Target, a Burkholderia phage tail protein (possibly a single domain of it): MNKEQIFAAITPATHQEPIKALGGAKLRFKELSGDARESLTRNMGDDFSNARFEALVVVSTVVDDRDNPMFTLDDVAALRKSRATAISEMAAVSMRINNIGAAAEADAAKN

Starting antibody Fv: VH: QVQLLESGAELARPGASVKLSCKASGYTFTNFFMQWVRQRPGQGLEWIGAILIDFGYIRYSQKFKGKATLTADTSSSTASMQLSSLASEDSAVYYCARQSKFFDYWGQGTSVTVSS VL: DIQMTQSPSSLSASLGGKVTITCKANQDIYGYLAWYQHKPGKGPRLLIYYASKLQSGISSRFSGSGSGRDYSFSISNLEPEDAATYYCLQTYNDPSTFGGGTKLEIK

Predicted structure:
């Protein structure tokens, strides 16, 4: 496997998922690059909470049809005040595609 | 099967320090928050702090800054909490808990007794 | 800090009955609320999360509801093993805070 093949294989992928809280509308979720992961860590800051963490992963991963960010950091406050189950559904996709939290647990337990 | 196994009961004198451990198994240790909570005798549950190793994040309740120090050892999948400058009000049962969405799996608790 | 006022602090109920416990926050917490069962000598057990979602493996006899500042938790068809202390937890803001607890006795 050469350098070009390695870089192609490790390029962040985009996943399209239906969201029940949006009436089944599909959103696009991009895997965190190394830079995006570092930015997420930096933005977690002093006022960290479950609500803030979920909003930050949504902001860091949800993209439009051109793979540009759907949200910015200025949207975090509004996201945190939205229905928790709706934001948690979106954040769960973001976390799963990046192996944050529960997604890896089930397969490891069976192997 | 997710399991959190906490270290044994501690008896300490005022002013001493103790280190409590929480060994995780059945999941990828670094991918989840580890939370610490205490329950003083006759009292409710009280959040102490959290560590998320994968992001290098450590957070304390303001009440416990300077009292508690959270660490983790990824090679042994063990989270630890050191309590310093112990006083009688630190006598409690101390829990570790994993957080995915919420605190979903808890250890059995470690009793700490501080007596003069 | 967000204060969670849990009511009642204790109650007794009969087998097969139904009980309801409430938590009120001193500010909106937007559904970032969970309910736990706690028995002596064991760690707490997660029952309900995001105010109303049932945790995997938990009986549908347990339920939760609410929004804003006001949240409720109910147990139907009470069984002897339901005797425990129940807590709510908010995770909207640090520090995460628990309600004062409700000790349930089964007659």
């Amino acid at each position: 496997m050469n350098k070009e093949q390695i870089f192609a294989a490790i390029t962040p992928a985009t996943h399209q998922e239906p969201i029940k809280a949006l009436g089944g509308a599909k959103l696009r979720f991009k895997e965190l690059s190394g830079d995006a992961r570092e930015s997420l860590t930096r933005n977690m800051g002093d006022d960290f909470s479950n609500a803030r963490f979920e909003a930050l992963v949504v902001v860091s991963t949800v993209v439009d049809d051109r793979d540009n960010p759907m949200f910015t950091l200025d949207d975090v406050a509004a996201l945190r005040k939205s229905r928790a189950t709706a934001i948690s559904e979106m954040a769960a996709v973001s976390m799963r595609i990046n192996n944050i939290g529960a997604a890896a647990e089930a397969d490891a337990a069976k192997n | 099967q997710v399991q959190l196994l906490e270290s044994g009961a501690e008896l300490a004198r005022p002013g001493a320090s103790v280190k409590l451990s929480c060994k995780a198994s059945g999941y990828t240790f670094t991918n989840f928050f580890m939370q610490w909570v205490r329950q003083r005798p006759g009292q409710g549950l009280e959040w102490i702090g959290a560590i998320l190793i994968d992001f290098g994040y450590i957070r304390y309740s303001q009440k416990f800054k300077g009292k508690a120090t959270l660490t983790a050892d990824t090679s042994s999948s063990t989270a630890s909490m050191q309590l310093s400058s112990l006083a009688s009000e630190d006598s409690a049962v101390y829990y570790c808990a994993r957080q995915s969405k919420f605190f979903d799996y808890w250890g059995q608790g470690t009793s700490v007794t501080v007596s003069s | 800090d967000i204060q969670m006022t849990q009511s009642p602090s204790s109650l007794s109920a009969s087998l097969g009955g139904k009980v309801t416990i409430t938590c009120k926050a001193n500010q909106d917490i937007y559904g970032y609320l969970a309910w736990y069962q706690h028995k002596p000598g064991k760690g707490p057990r997660l029952l309900i999360y995001y105010a109303s979602k049932l945790q995997s493996g938990i009986s549908s006899r347990f339920s939760g509801s609410g929004s804003g500042r006001d949240y409720s938790f109910s147990i139907s068809n009470l069984e002897p093993e339901d005797a425990a202390t129940y807590y709510c937890l908010q995770t909207y803001n640090d520090p995460s805070t628990f309600g004062g607890g409700t000790k349930l006795e089964i007659k």

H: and L: mark the binder's heavy and light chains, numbered sequentially rather than by an antibody scheme. Unprefixed residues belong to the target.

The site spanned a helical stretch from R37 to M44, the G45–S49 loop and the helix turn following it (N50–E54), a helical face from R80 to S88, and the N99–A102 loop. The heavy chain covered the R37 helix and the N99 loop, the light chain covered the R80 face, and both met around F48 and N50. All structures and binding changes were computed, and none was measured at the bench.

## Design 1

Predicted affinity after L:Y32→V + L:K53→Y: greatly reduced. In the parent, L:Y32 of CDR-L1 rested against N50, A51 and A84, and L:K53 of CDR-L2 touched T85. The variant could not be placed reliably on the target. Valine may be too short to bridge the helices as the ring did, but the two mutations were not separated.

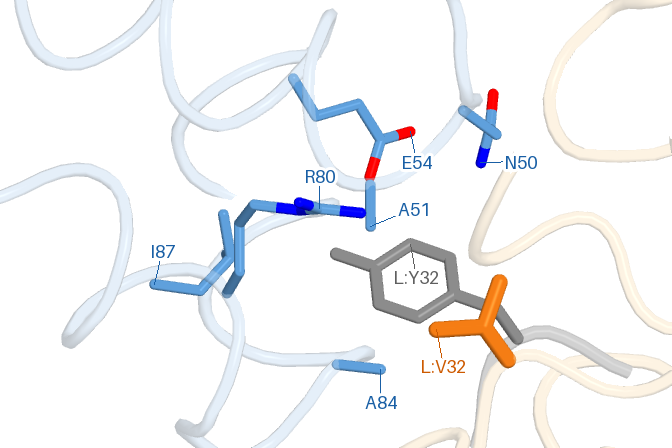
L:Y32→V near N50, A51 and A84, with the old side chain gray, the new one orange and target residues blue. In every panel, a dashed line is a polar contact in that particular model; the text goes by what most predictions agree on, which may be fewer bonds.

## Design 2

H:T28→D + H:F55→Y, when placed in the parent, shifted predicted binding unfavorably. H:T28 had only grazed A104, and aspartate made no lasting contact. In CDR-H2, tyrosine kept H:F55's contacts with R37, L40 and I100 and added L32. A hydroxyl may be costly in this largely nonpolar patch, though the aspartate could also have been responsible.

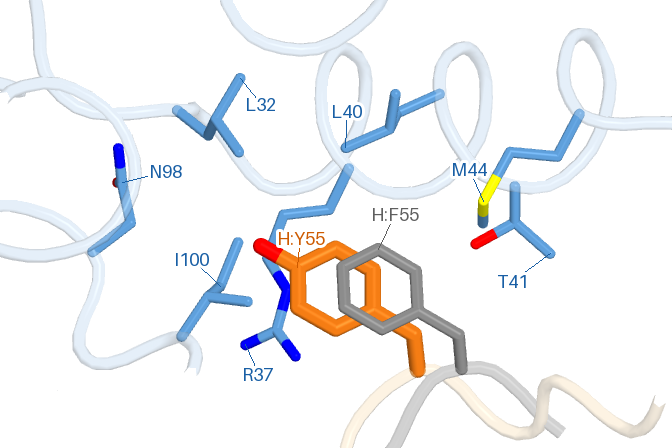
H:F55→Y among L32, R37, L40 and I100.

## Design 3

Compared with the parent, the binder carrying H:G26→D showed essentially no change in predicted affinity. Neither residue engaged the target, so the added charge had no evident partner. H:F32 lost its contact with A102 at no apparent cost.

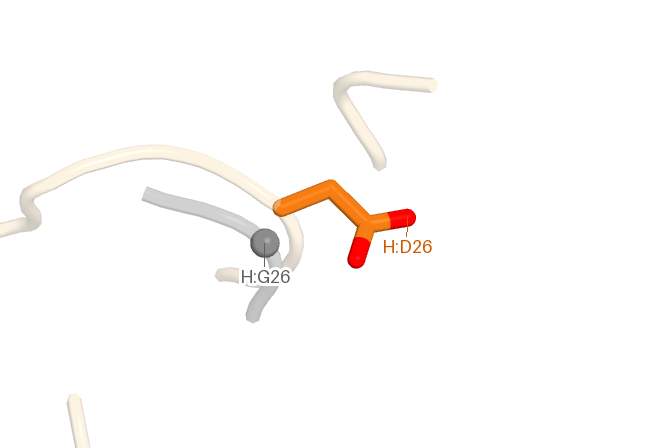
H:G26→D, with no target residue close enough to draw.

## Design 4

H:K101→A on the target: a probable wash in the model. This CDR-H3 position hydrogen-bonded to N50 through its backbone, which alanine did equally. The lysine side chain therefore seemed dispensable.

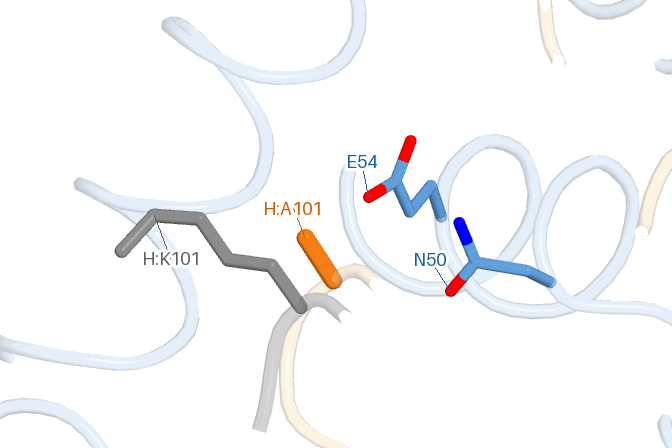
H:K101→A beside N50 and E54.

## Design 5

Modelled affinity after H:F55→I + L:Y30→L: sharply reduced. The parent's rings had lain against R37, L40 and I100 (H:F55) and against K81 (L:Y30). With both replaced by aliphatic side chains, no dependable binding mode emerged. Flat rings may suit the long arginine and lysine side chains better, but either mutation could have caused the loss.

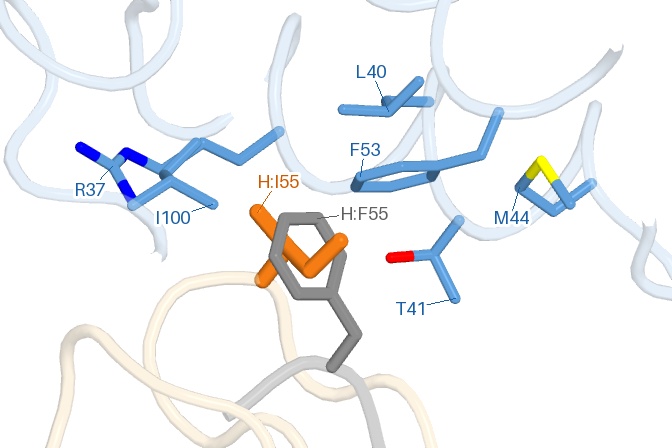
H:F55→I near R37, L40 and I100.

## Design 6

L:Y92→K, introduced into the parent, shifted predicted binding strongly for the worse. L:Y92 in CDR-L3 had leaned on A51 and R80 while its backbone hydrogen-bonded to S49 and R80. The variant's placement was uncertain. Lysine removed the ring and would bring positive charge near R80 and K81, both plausible penalties.

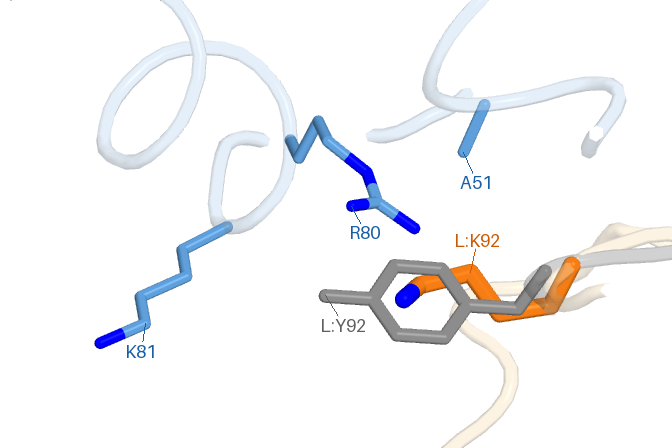
L:Y92→K beside A51, R80 and K81.

## Design 7

Relative to the parent, the binder with L:Y30→W showed about the same computed affinity. Tryptophan lay against K81 as tyrosine had, suggesting room for a larger ring but no reward for it. New heavy-chain contacts with M44 and G45 brought no clear benefit.

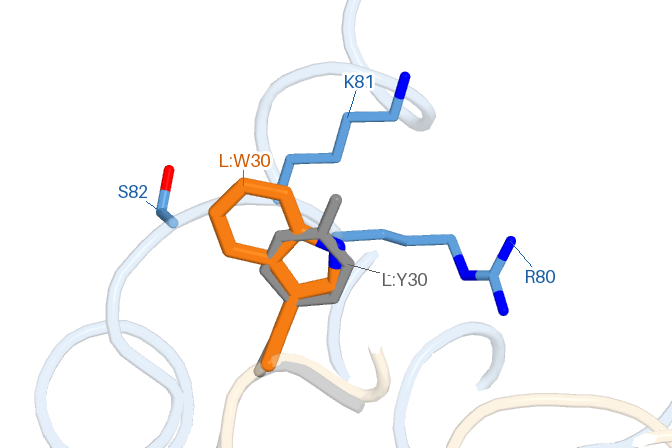
L:Y30→W next to R80, K81 and S82.

## Design 8

L:Y32→M on the target: a probable large impairment, as modelled. This time the tyrosine touching N50, A51 and A84 was replaced alone, and the complex again became uncertain. Neither flexible methionine nor the earlier valine supplied a broad, rigid ring, so hydrophobicity alone was probably insufficient here.

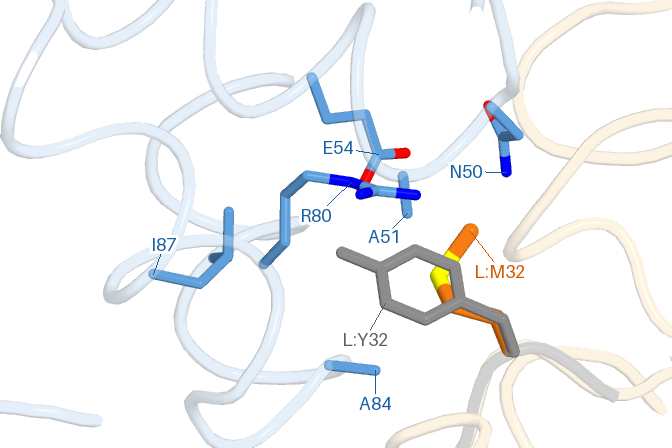
L:Y32→M laid onto the parent's pose, near N50, A51 and A84.

## Design 9

Predicted affinity after L:Y92→S: greatly reduced. No reliable arrangement replaced the parent's contacts with S49, A51 and R80. Since neutral serine fared as poorly as lysine, charge could not be the whole explanation. The shared loss was the tyrosine side chain, which may also have steadied the loop's backbone hydrogen bonds.

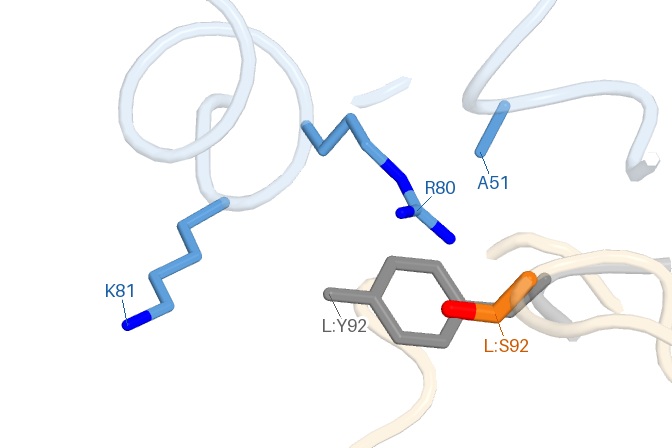
L:Y92→S beside A51, R80 and K81.

## Design 10

H:Q99→K + L:T91→Y, when placed in the parent, shifted computed binding very unfavorably. Both original residues, from CDR-H3 and CDR-L3, had hydrogen-bonded to N50, and L:T91 had also nestled against it. The variant found no convincing fit. Added charge or bulk may have disrupted this polar pocket, with neither mutation tested alone.

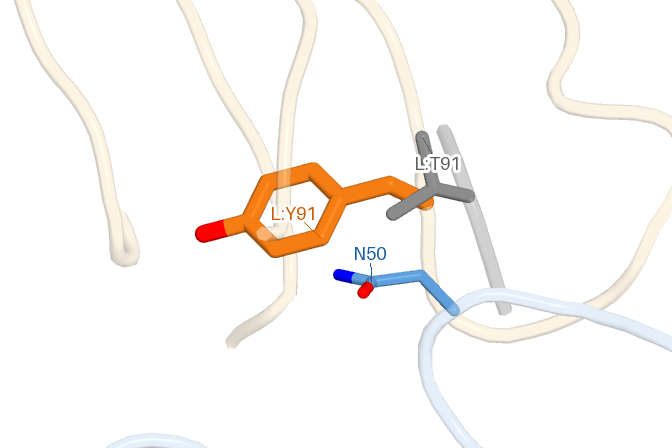
L:T91→Y laid onto the parent's pose, next to N50.

## Design 11

In comparison to the parent, the binder carrying H:G26→R showed no real change in expected affinity. Like glycine and aspartate, arginine held no contact with the target. This position appeared indifferent to either charge.

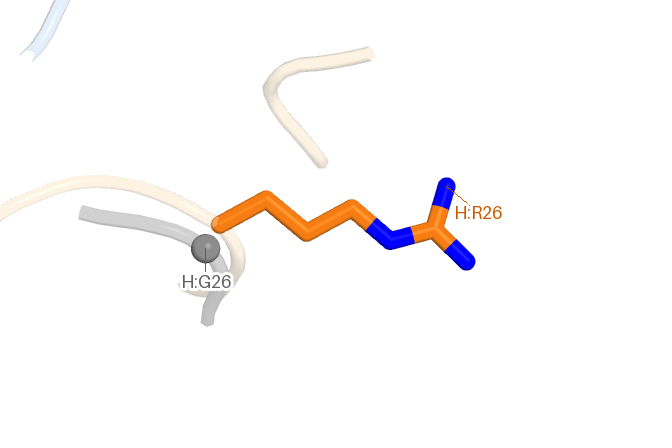
H:G26→R, with no target residue within drawing range.

## Design 12

H:F32→Y on the target: a probable wash by prediction. In CDR-H1, phenylalanine had touched G101 and A102. Tyrosine touched G101, A104 and E105 and hydrogen-bonded to the backbones of G101 and E105. Those bonds may merely have replaced bonds to water. The starting design remained the parent.

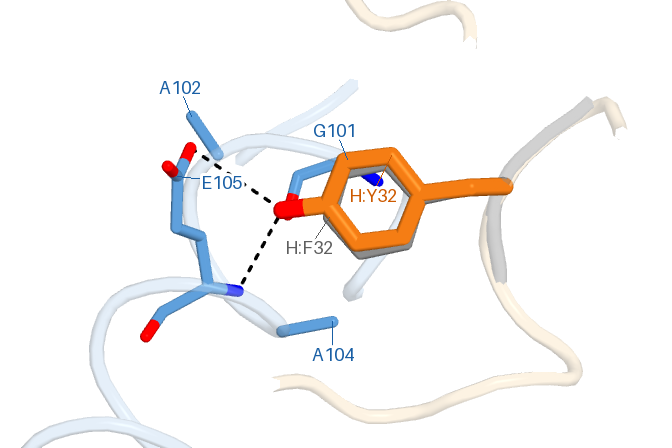
H:F32→Y along G101, A102, A104 and E105.

## Design 13

Predicted affinity after L:D94→S: improved. The CDR-L3 aspartate had touched F48, close to the acidic D46 and D47. Serine contacted both D47 and F48 and hydrogen-bonded to the F48 backbone, as H:Y57 now did too. Removing a negative charge probably let the acidic loop settle closer. This design became the parent.

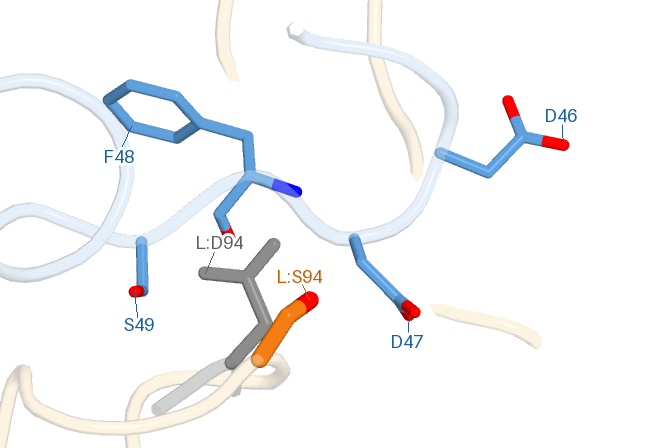
L:D94→S against D46, D47, F48 and S49.

## Design 14

H:S100→A, placed in the new parent, left predicted binding about where it was. Neither side chain made a lasting target contact from this CDR-H3 position, so the hydroxyl apparently contributed little. Serine was retained.

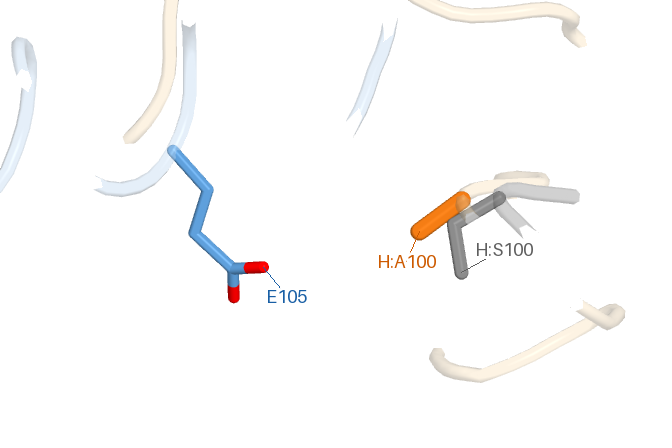
H:S100→A near E105.

## Design 15

Compared with the parent, the binder carrying H:Y57→F + H:K101→R showed a gain in predicted affinity. In CDR-H2, phenylalanine stayed against M44 and F48 but gave up tyrosine's hydrogen bond to the F48 backbone. Arginine kept the same backbone bond to N50 as lysine. A plain ring might suit the nonpolar patch, but the contacts did not explain the gain or assign it to either mutation. Both were carried forward.

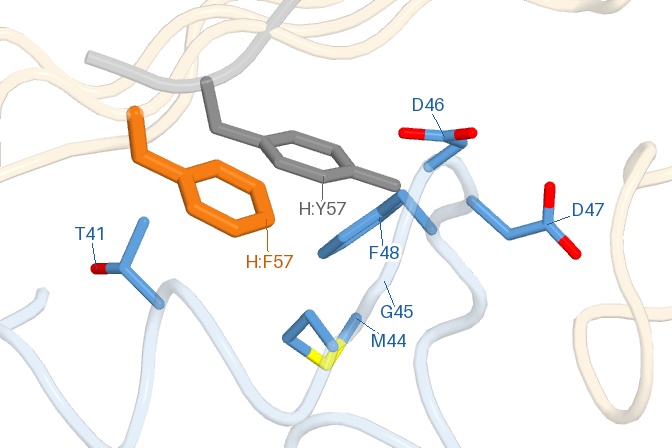
H:Y57→F near T41, M44 and F48.

## Design 16

L:S96→L on the target: a probable improvement in the model. Serine had made no sustained contact, whereas leucine reached from CDR-L3 to F48 and S49, likely filling space beside the target's ring. L:T91 gained contact with N50, while H:Q99 lost its hydrogen bond there. The mutation was kept.

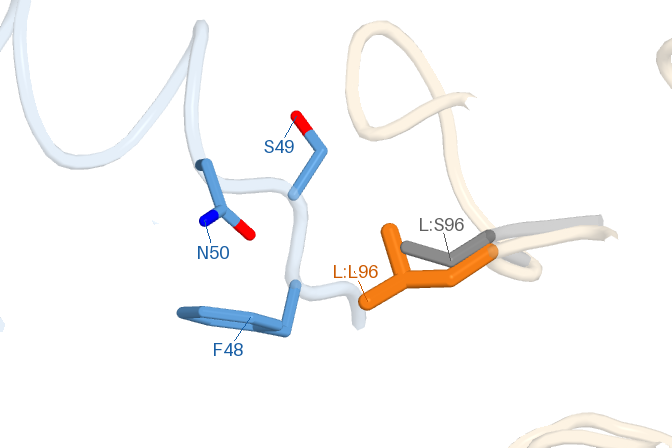
L:S96→L beside F48, S49 and N50.

## The best design and the target's preferences

The best design combined H:Y57→F + H:K101→R + L:D94→S + L:S96→L. It had a confidently modelled interface and far better predicted binding than the start.

Final sequence: VH: QVQLLESGAELARPGASVKLSCKASGYTFTNFFMQWVRQRPGQGLEWIGAILIDFGFIRYSQKFKGKATLTADTSSSTASMQLSSLASEDSAVYYCARQSRFFDYWGQGTSVTVSS VL: DIQMTQSPSSLSASLGGKVTITCKANQDIYGYLAWYQHKPGKGPRLLIYYASKLQSGISSRFSGSGSGRDYSFSISNLEPEDAATYYCLQTYNSPLTFGGGTKLEIK

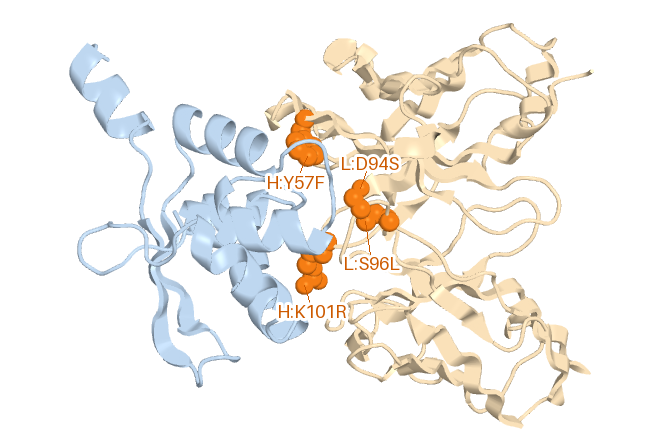
The final complex, with the target pale blue, the binder pale orange and the mutated side chains as orange spheres.

The predictions favored nonpolar enclosure of F48, provided by H:F33, H:W47, H:F57 and L:L96, together with a small, neutral residue at L:94 facing the acidic loop. They favored keeping tyrosine at L:32 and L:92, against A51 and the R80–A84 helix, where single replacements were very costly.

On weaker evidence from paired mutations, they favored phenylalanine at H:55 against R37, L40 and I100, and compact threonine at L:91 beside N50. Either tyrosine or tryptophan served at L:30 against K81. H:101 held N50 through its backbone and tolerated alanine, although arginine was part of a beneficial pair.

The changes to avoid, by these predictions, were removing the L:32 or L:92 rings, placing an acid next to D46 and D47, and crowding N50 with bulk and charge together. Charges at H:26 and extra hydrogen bonds from H:32 offered no modelled advantage.